Student: The target is LuxU, a phosphorelay protein from Vibrio, with this sequence: MKAVVNTDKIDELSRDIGEENLPMLFSIFIGELVDYAEALANGPTEQSEAEEQLKAISHSLKSSAASFGAERLCEFATRLDARYKTGEPINTDENRETMITCLHITKDEFIKLTE

The starting nanobody is: EVQLVESGGRLVRTGGSLRLSCAASGLTPNPAIWSWFRQAPGKEREVVADILEVDGSTWHADFVKGRFTISRDNAKNTVYLQMNSLKPEDTAVYYCAREETIRGVYQEHWGQGTQVTVSS

Modelled complex:
Amino acid sequence: MKAVVNTDKIDELSRDIGEENLPMLFSIFIGELVDYAEALANGPTEQSEAEEQLKAISHSLKSSAASFGAERLCEFATRLDARYKTGEPINTDENRETMITCLHITKDEFIKLTE
Amino acid sequence: EVQLVESGGRLVRTGGSLRLSCAASGLTPNPAIWSWFRQAPGKEREVVADILEVDGSTWHADFVKGRFTISRDNAKNTVYLQMNSLKPEDTAVYYCAREETIRGVYQEHWGQGTQVTVSS
């Protein structure tokens, strides 16, 4: 059994776009995950720029991870997005490293789905 | 060197409860994600639950939701899996994993596993 992904969401995608288009969507999502992990690892040193980067990535992932059924990543991204909206600064080394770890885990899960 | 050691696996009856432990040694301070995986004979390894060190939040797979609970003891570098209402299909080797990123470099460590057997 593969790593857990919400297969109901994958079935919805398959119905909406056609099963033959799933590999392309998975490839795009995997690319997004890799790009975000690299961006966070090499991100700006200015606190305000780093804060904006993490906020933007968290907000984007809340939507894309939900669409692909990547529930683990979606939950963390949603939590950061919500904390930012209440005025809490979210850019800490701990949050950045945790996000990068979540991105790698999710990327590996989706790579397994394409094999 | 980082080492993870699982313990607590044994034979239990259907409907029973069991608590697994995973103790780590050799850790350096760094936020990580702890996970429990399981692998039944002839099946692929699957994630059961995880917990984030950064905020203590947890996730549980649907097939164990309401029955299994992951938790962490901050002081002891130990995570637990409380398993209630056990079923024969829960029979598997249970593995602990710890995943982290240090300056952009992803790392993972695995324990050797502990056998859980649920009899009818």
């Amino acid at each position: 059994m593969k790593a857990v992904v919400n297969t109901d969401k994958i079935d919805e995608l398959s119905r909406d776009i056609g099963e033959e288009n799933l590999p392309m969507l998975f490839s795009i999502f995997i690319g997004e995950l890799v790009d975000y992990a690299e961006a966070l690892a090499n991100g700006p040193t200015e606190q305000s720029e780093a804060e904006e980067q993490l906020k933007a990535i968290s907000h984007s992932l809340k939507s894309s991870a939900a669409s692909f059924g990547a529930e683990r990543l979606c939950e963390f991204a949603t939590r950061l997005d919500a904390r930012y909206k209440t005025g809490e600064p979210i850019n800490t080394d701990e949050n950045r490293e945790t996000m990068i770890t979540c991105l790698h885990i999710t990327k590996d899960e989706f790579i397994k789905l394409t094999e | 060197e980082v080492q993870l050691v699982e313990s607590g696996g044994r034979l239990v009856r259907t409907g029973g409860s069991l608590r697994l432990s995973c103790a780590a040694s050799g850790l350096t301070p760094n936020p990580a994600i702890w996970s429990w995986f399981r692998q039944a004979p002839g099946k692929e390894r699957e994630v059961v639950a995880d917990i984030l060190e950064v905020d203590g939040s947890t996730w549980h797979a649907d097939f164990v939701k309401g029955r299994f609970t992951i938790s962490r003891d901050n002081a002891k570098n130990t995570v637990y899996l409380q398993m209630n209402s056990l079923k024969p299909e829960d029979t598997a080797v249970y593995y602990c994993a710890r995943e982290e990123t240090i300056r952009g470099v992803y790392q993972e460590h695995w324990g050797q596993g502990t056998q859980v057997t649920v009899s009818s």

How does it sit on the target?

Tutor: It lies against a mostly helical surface. Numbering runs sequentially along each chain, without an antibody scheme. In the binder's CDR2, Asp50 and Asp55 form salt bridges with target Arg72 and Arg79 respectively, while Leu52 and Val54 rest against target Phe76 and Thr98. CDR3 follows the target helix from Glu97 to Ile105. All structures here are models, and each change's effect on binding is computed rather than measured.

Student: What happens with V54L and R103N together?

Tutor: The pair is predicted to be very damaging. In the parent, meaning the best design so far, Val54 fits against target Phe76, Glu94 and Thr98, while binder Arg103 only grazes target Glu97. The variant has no reliable placement. Leucine may fit poorly where valine sits, but the effects of the two changes cannot be separated.

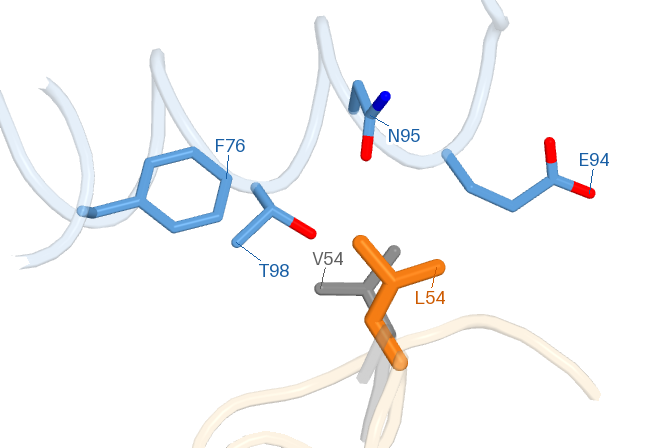
V54L beside target Phe76, Glu94 and Thr98, with the old side chain gray, the new one orange and target residues blue. Throughout, dashed lines are the polar contacts of just the one model drawn; some don't hold up in repeat predictions, and the text doesn't count them.

Student: What about D50E, which keeps the charge?

Tutor: It ranks lower than the parent. Asp50 lies against target Arg72 and pairs with its charge, whereas the glutamate design cannot be docked with confidence. The longer side chain may be harder to accommodate in this particular parent.

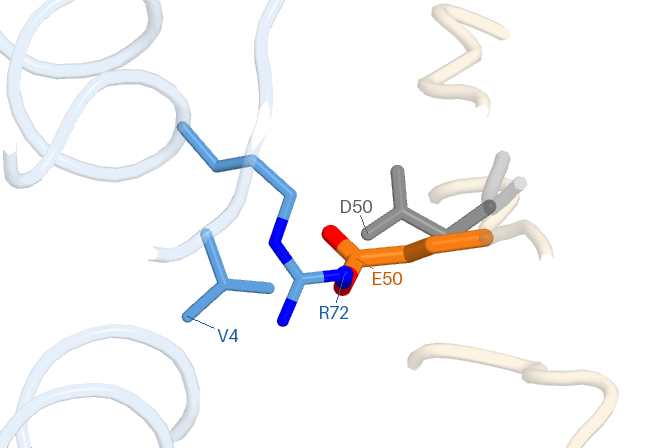
D50E with target Val4 and Arg72.

Student: And D55G?

Tutor: That is expected to hurt badly. Glycine removes the carboxylate that pairs with target Arg79, and no dependable complex emerges. The salt bridge probably matters, though glycine could also loosen the loop.

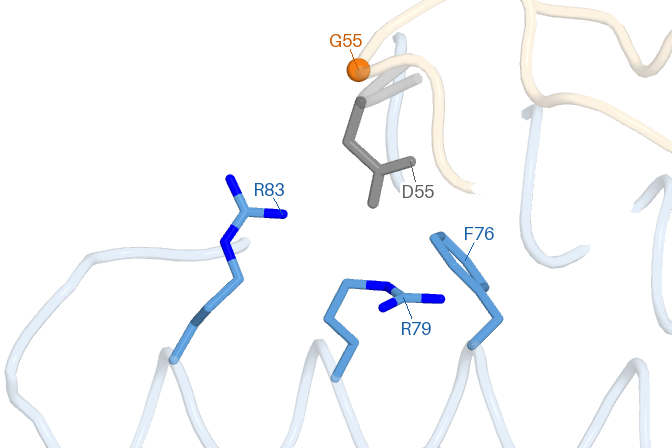
D55G laid onto the parent's pose, near target Phe76, Arg79 and Arg83.

Student: How does T101V in the binder fare?

Tutor: By the model, it is far less likely to bind. Binder Thr101 touches target Glu97 and Ile100, and hydrogen-bonds through both backbone and side chain to the target's own Thr101. Valine has a similar shape without the hydroxyl, but the variant's position is too uncertain to show what that changes.

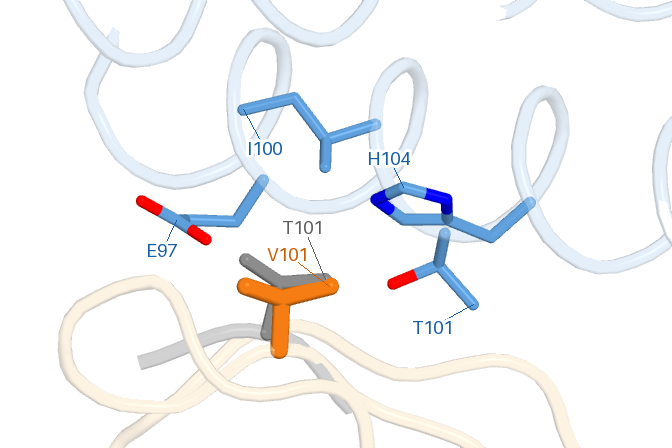
T101V among target Glu97, Ile100, Thr101 and His104.

Student: What does E99Y do?

Tutor: It is predicted to be strongly advantageous, and this design becomes the parent. Both glutamate and tyrosine contact target Ile105, but an aromatic ring plausibly suits that hydrophobic side chain better than a carboxylate does. Binder Ile33 and Tyr106 now reach Ile105 too. The gain comes despite binder Glu108 approaching the like charge of target Asp108.

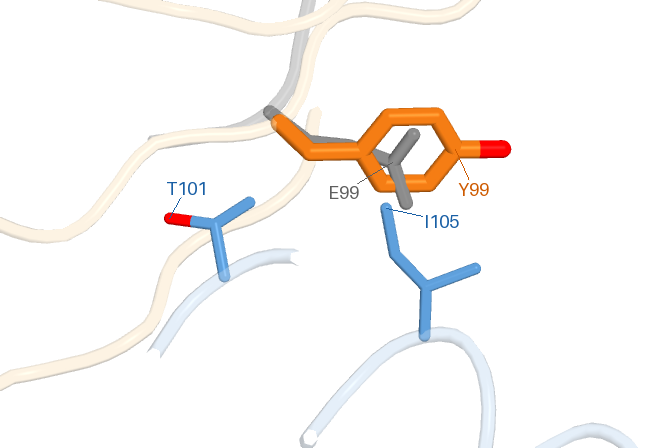
E99Y next to target Thr101 and Ile105.

Student: And Y99Q at that same position?

Tutor: Glutamine is expected to hurt. It still meets target Ile105, but binder Ile33 loses its contact there. Since glutamine is also neutral, tyrosine seems to offer more than removal of a charge, probably its broad ring surface.

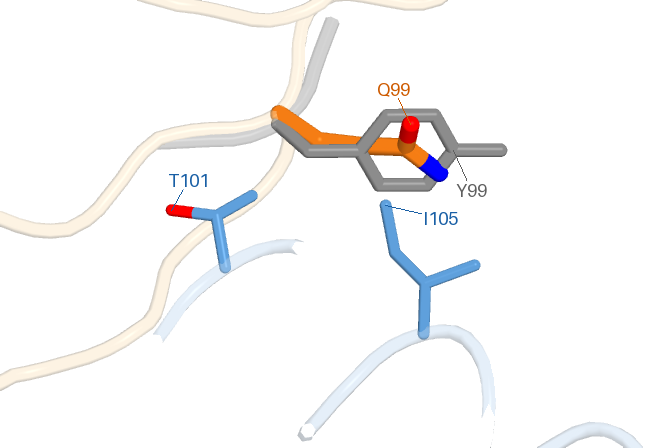
Y99Q with target Thr101 and Ile105.

Student: Suppose V54M is combined with G104L?

Tutor: That design ranks far lower. Met54 keeps valine's target neighbors, and Leu104 presses against target Ala41, which glycine hardly reaches. However, the binder shifts: its Leu52 leaves target Phe76 and its Val47 leaves target Ala3 and Val4, while Leu52 and the backbone of binder Thr58 engage target Met1. Added bulk at either changed position could be responsible.

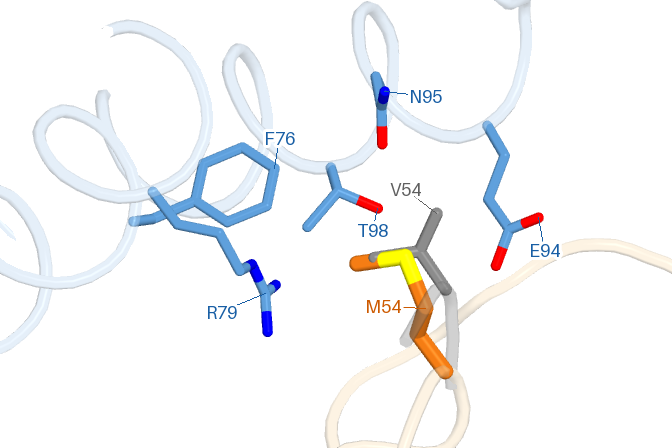
V54M surrounded by target Phe76, Arg79, Glu94 and Thr98.

Student: What about T101Y in the binder?

Tutor: It is predicted to be tolerated, with no gain, so the parent stays. Tyrosine keeps the contact with target Ile100 and the hydrogen bond from its backbone to target Thr101, but loses threonine's side-chain hydrogen bonds and the contact with target Glu97. Those bonds therefore appear dispensable here. The contacts do not explain why valine fares so differently, though its parent lacks Tyr99.

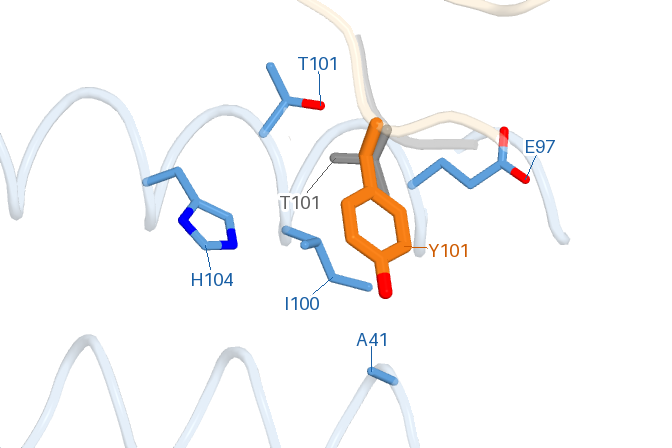
T101Y near target Glu97, Ile100, Thr101 and His104.

Student: How does D50E do now that the parent carries Tyr99?

Tutor: It ranks about level and is not carried forward. Glu50 preserves the contact and salt bridge with target Arg72, although binder Ile33 slips off target Ile105. Perhaps the interface with Tyr99 absorbs the extra length more easily. The same change can fare differently in different parents.

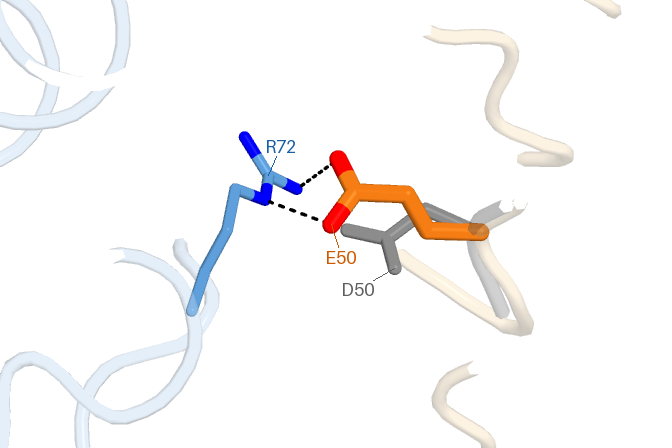
D50E beside target Arg72.

Student: What comes of S57G with Y106L?

Tutor: Together they are predicted to stabilize the complex, and both enter the parent. Gly57 gives up serine's hydrogen bond to target Arg79. Leu106 retains target His104 and Ile105, reasonable partners for a nonpolar side chain, but loses tyrosine's contact with target Thr101. Binder Pro31, Val54 and Trp59 gain contacts with target Glu97, Asn95 and Glu71 respectively, while binder Ile33 and Thr101 lose some of theirs. Smaller side chains may let the loops settle differently, but neither change can be credited alone.

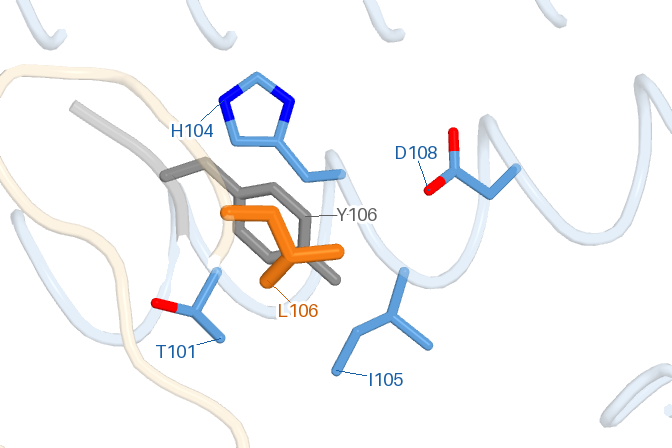
Y106L with target Thr101, His104, Ile105 and Asp108.

Student: And L52S?

Tutor: Serine is predicted to be severely damaging. Leu52 covers target Phe76 and Thr98, and with serine the model finds no convincing arrangement. A small polar residue probably leaves that largely nonpolar patch uncovered.

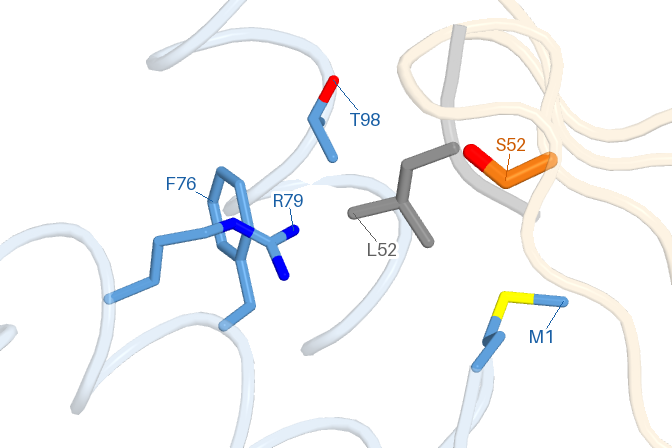
L52S near target Phe76, Arg79 and Thr98.

Student: What is the effect of E100V?

Tutor: Predicted binding is essentially unchanged, and the parent keeps glutamate. Either residue merely brushes target Thr101, which may be why the swap matters little. Binder Thr101 regains a hydrogen bond to the target backbone, without evident benefit.

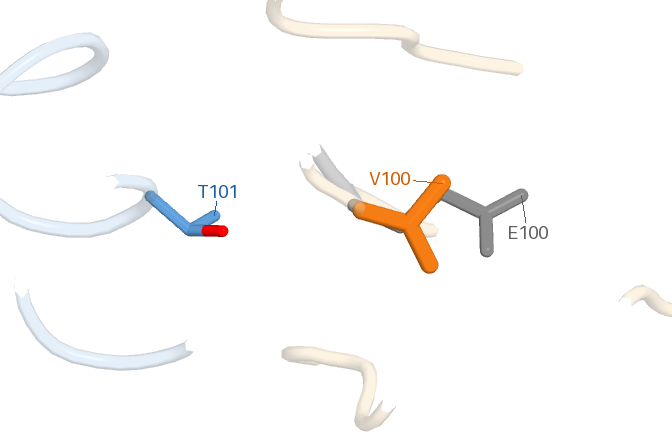
E100V beside target Thr101.

Student: How about L52D?

Tutor: It ranks far below the parent. No trustworthy pose remains once aspartate replaces the leucine against target Phe76 and Thr98. Burying a charge there is probably costly, and like serine, aspartate supplies little nonpolar surface.

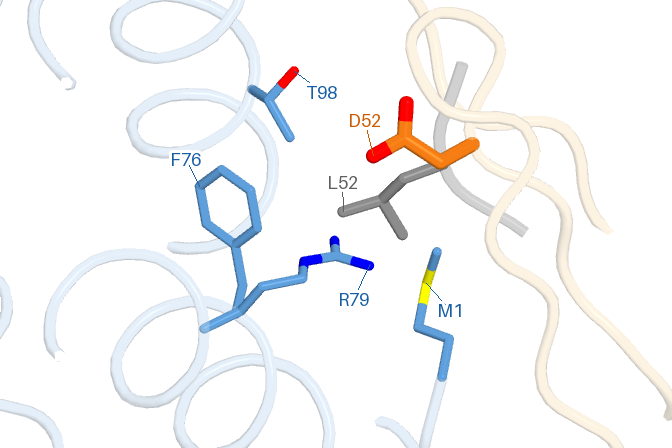
L52D with target Phe76, Arg79 and Thr98.

Student: And L52F?

Tutor: This is expected to help, and it joins the parent. Phe52 keeps target Phe76 and Thr98 and extends to target Cys102. Binder Val47 also gains contact with target Arg72, and binder Thr101 recovers its bond to the target backbone. A larger hydrophobic side chain seems to fill the site better, consistent with the serine and aspartate results.

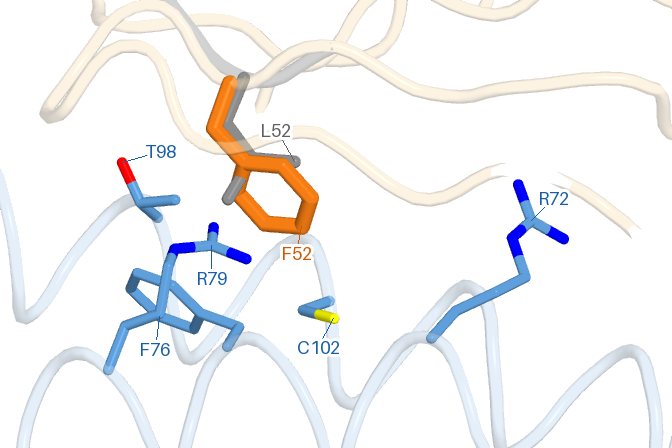
L52F among target Phe76, Thr98 and Cys102.

Student: What if Y99F removes the tyrosine hydroxyl?

Tutor: The design ranks about the same, so Tyr99 stays. Phenylalanine lies against target Ile105 as tyrosine does. Taken with glutamate and glutamine, this suggests that the ring is the useful part.

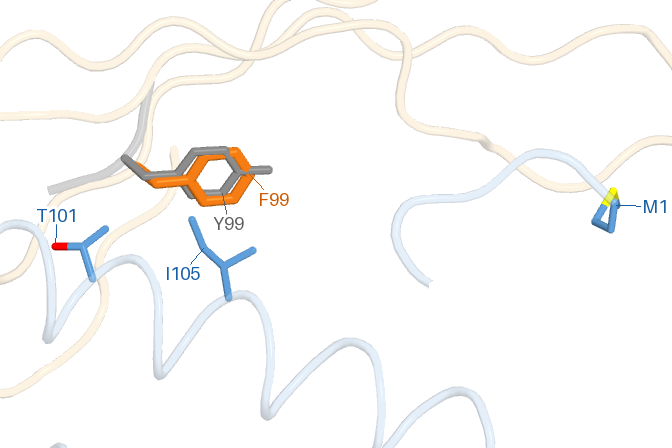
Y99F next to target Met1, Thr101 and Ile105.

Student: What does G104N do?

Tutor: It is predicted to be neutral and is not kept. Asparagine preserves glycine's backbone hydrogen bond to target His104, bonds to it through the side chain too, and contacts target Ala41. Extra contacts need not improve a design, perhaps because polar groups must shed water to make them.

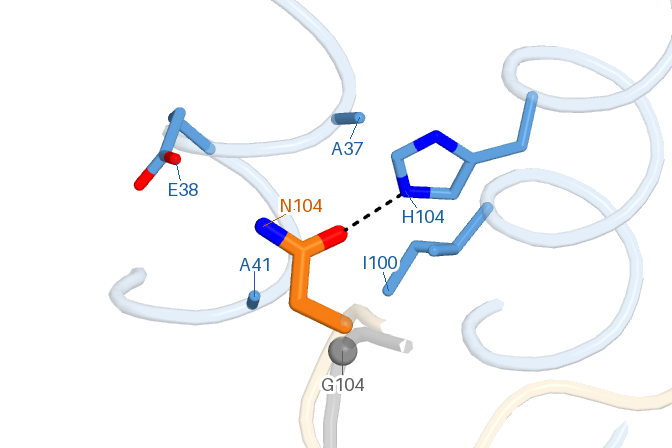
G104N near target Ala41, Ile100 and His104.

Student: And T58Y?

Tutor: The model treats it as tolerated, and the parent stands. Both residues sit at the fringe of target Arg79, so the ring probably has little to engage. Binder Ser35 loses its hydrogen bond to target Arg72 at no apparent cost.

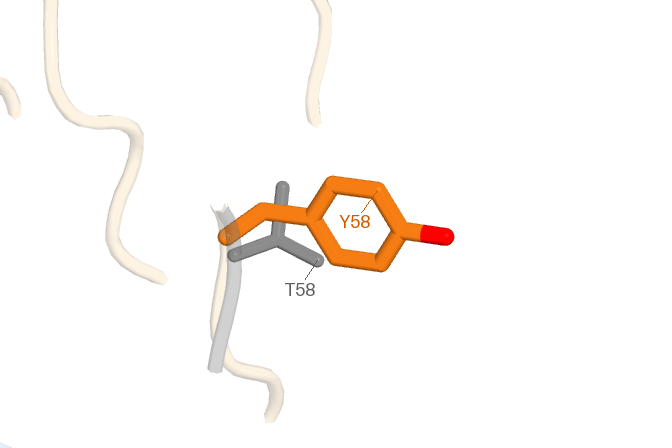
T58Y, with no target residue close enough to be drawn.

Student: What happens with D55K?

Tutor: It is predicted to destabilize the complex greatly. Lysine puts a positive charge where aspartate pairs with target Arg79, and the binder no longer has a well-defined placement. Repulsion is plausible, but the glycine result suggests that losing the acid is already costly.

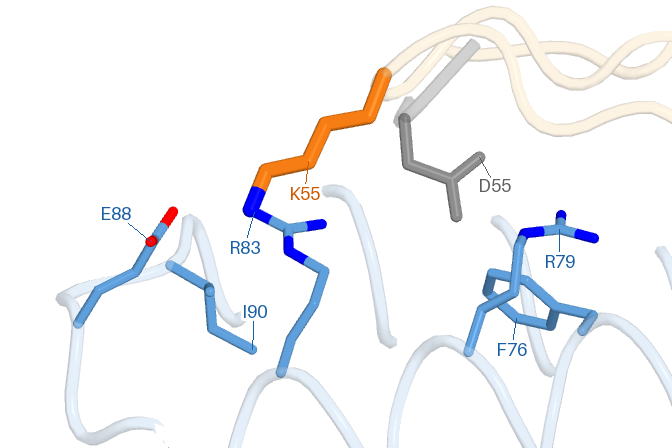
D55K laid onto the parent's pose, near target Phe76, Arg79 and Arg83.

Student: Which design is best overall?

Tutor: The one carrying L52F, S57G, E99Y and Y106L, which ranks far above the start and has a confidently predicted interface. Its sequence is: EVQLVESGGRLVRTGGSLRLSCAASGLTPNPAIWSWFRQAPGKEREVVADIFEVDGGTWHADFVKGRFTISRDNAKNTVYLQMNSLKPEDTAVYYCARYETIRGVLQEHWGQGTQVTVSS

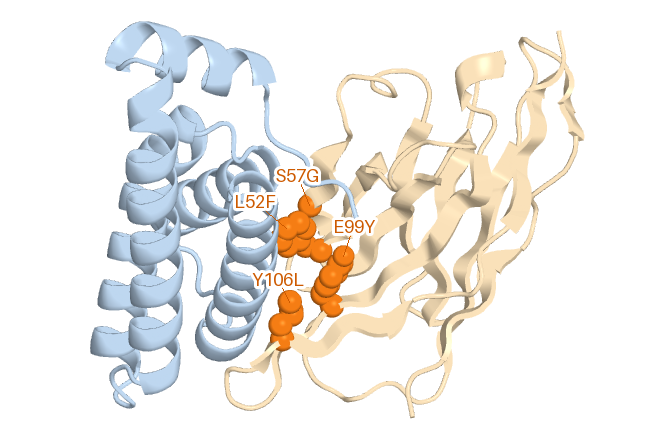
The final complex, with the target pale blue, the binder pale orange and side chains that differ from the start as orange spheres.

Student: So what does this target want from a binder?

Tutor: The predictions favor hydrophobic cover for two patches: phenylalanine at binder position 52 against target Phe76, Thr98 and Cys102, and an aromatic ring at 99 against target Ile105. They also favor acids facing the target's arginines, with Asp55 at Arg79 and Asp50 at Arg72, where glutamate is tolerated in only one of two parents. Gly57 and Leu106 are favored as a pair. At binder position 101, threonine or tyrosine maintains a backbone hydrogen bond to the target helix, while positions 58 and 100 appear more permissive.

The predictions argue against small polar or acidic residues at 52, glutamate or glutamine at 99, and removing or reversing the charge at 55. Valine at 101 is disfavored, at least in the starting design. Keeping the compact Val54 also looks prudent, although its larger replacements appear only alongside other changes.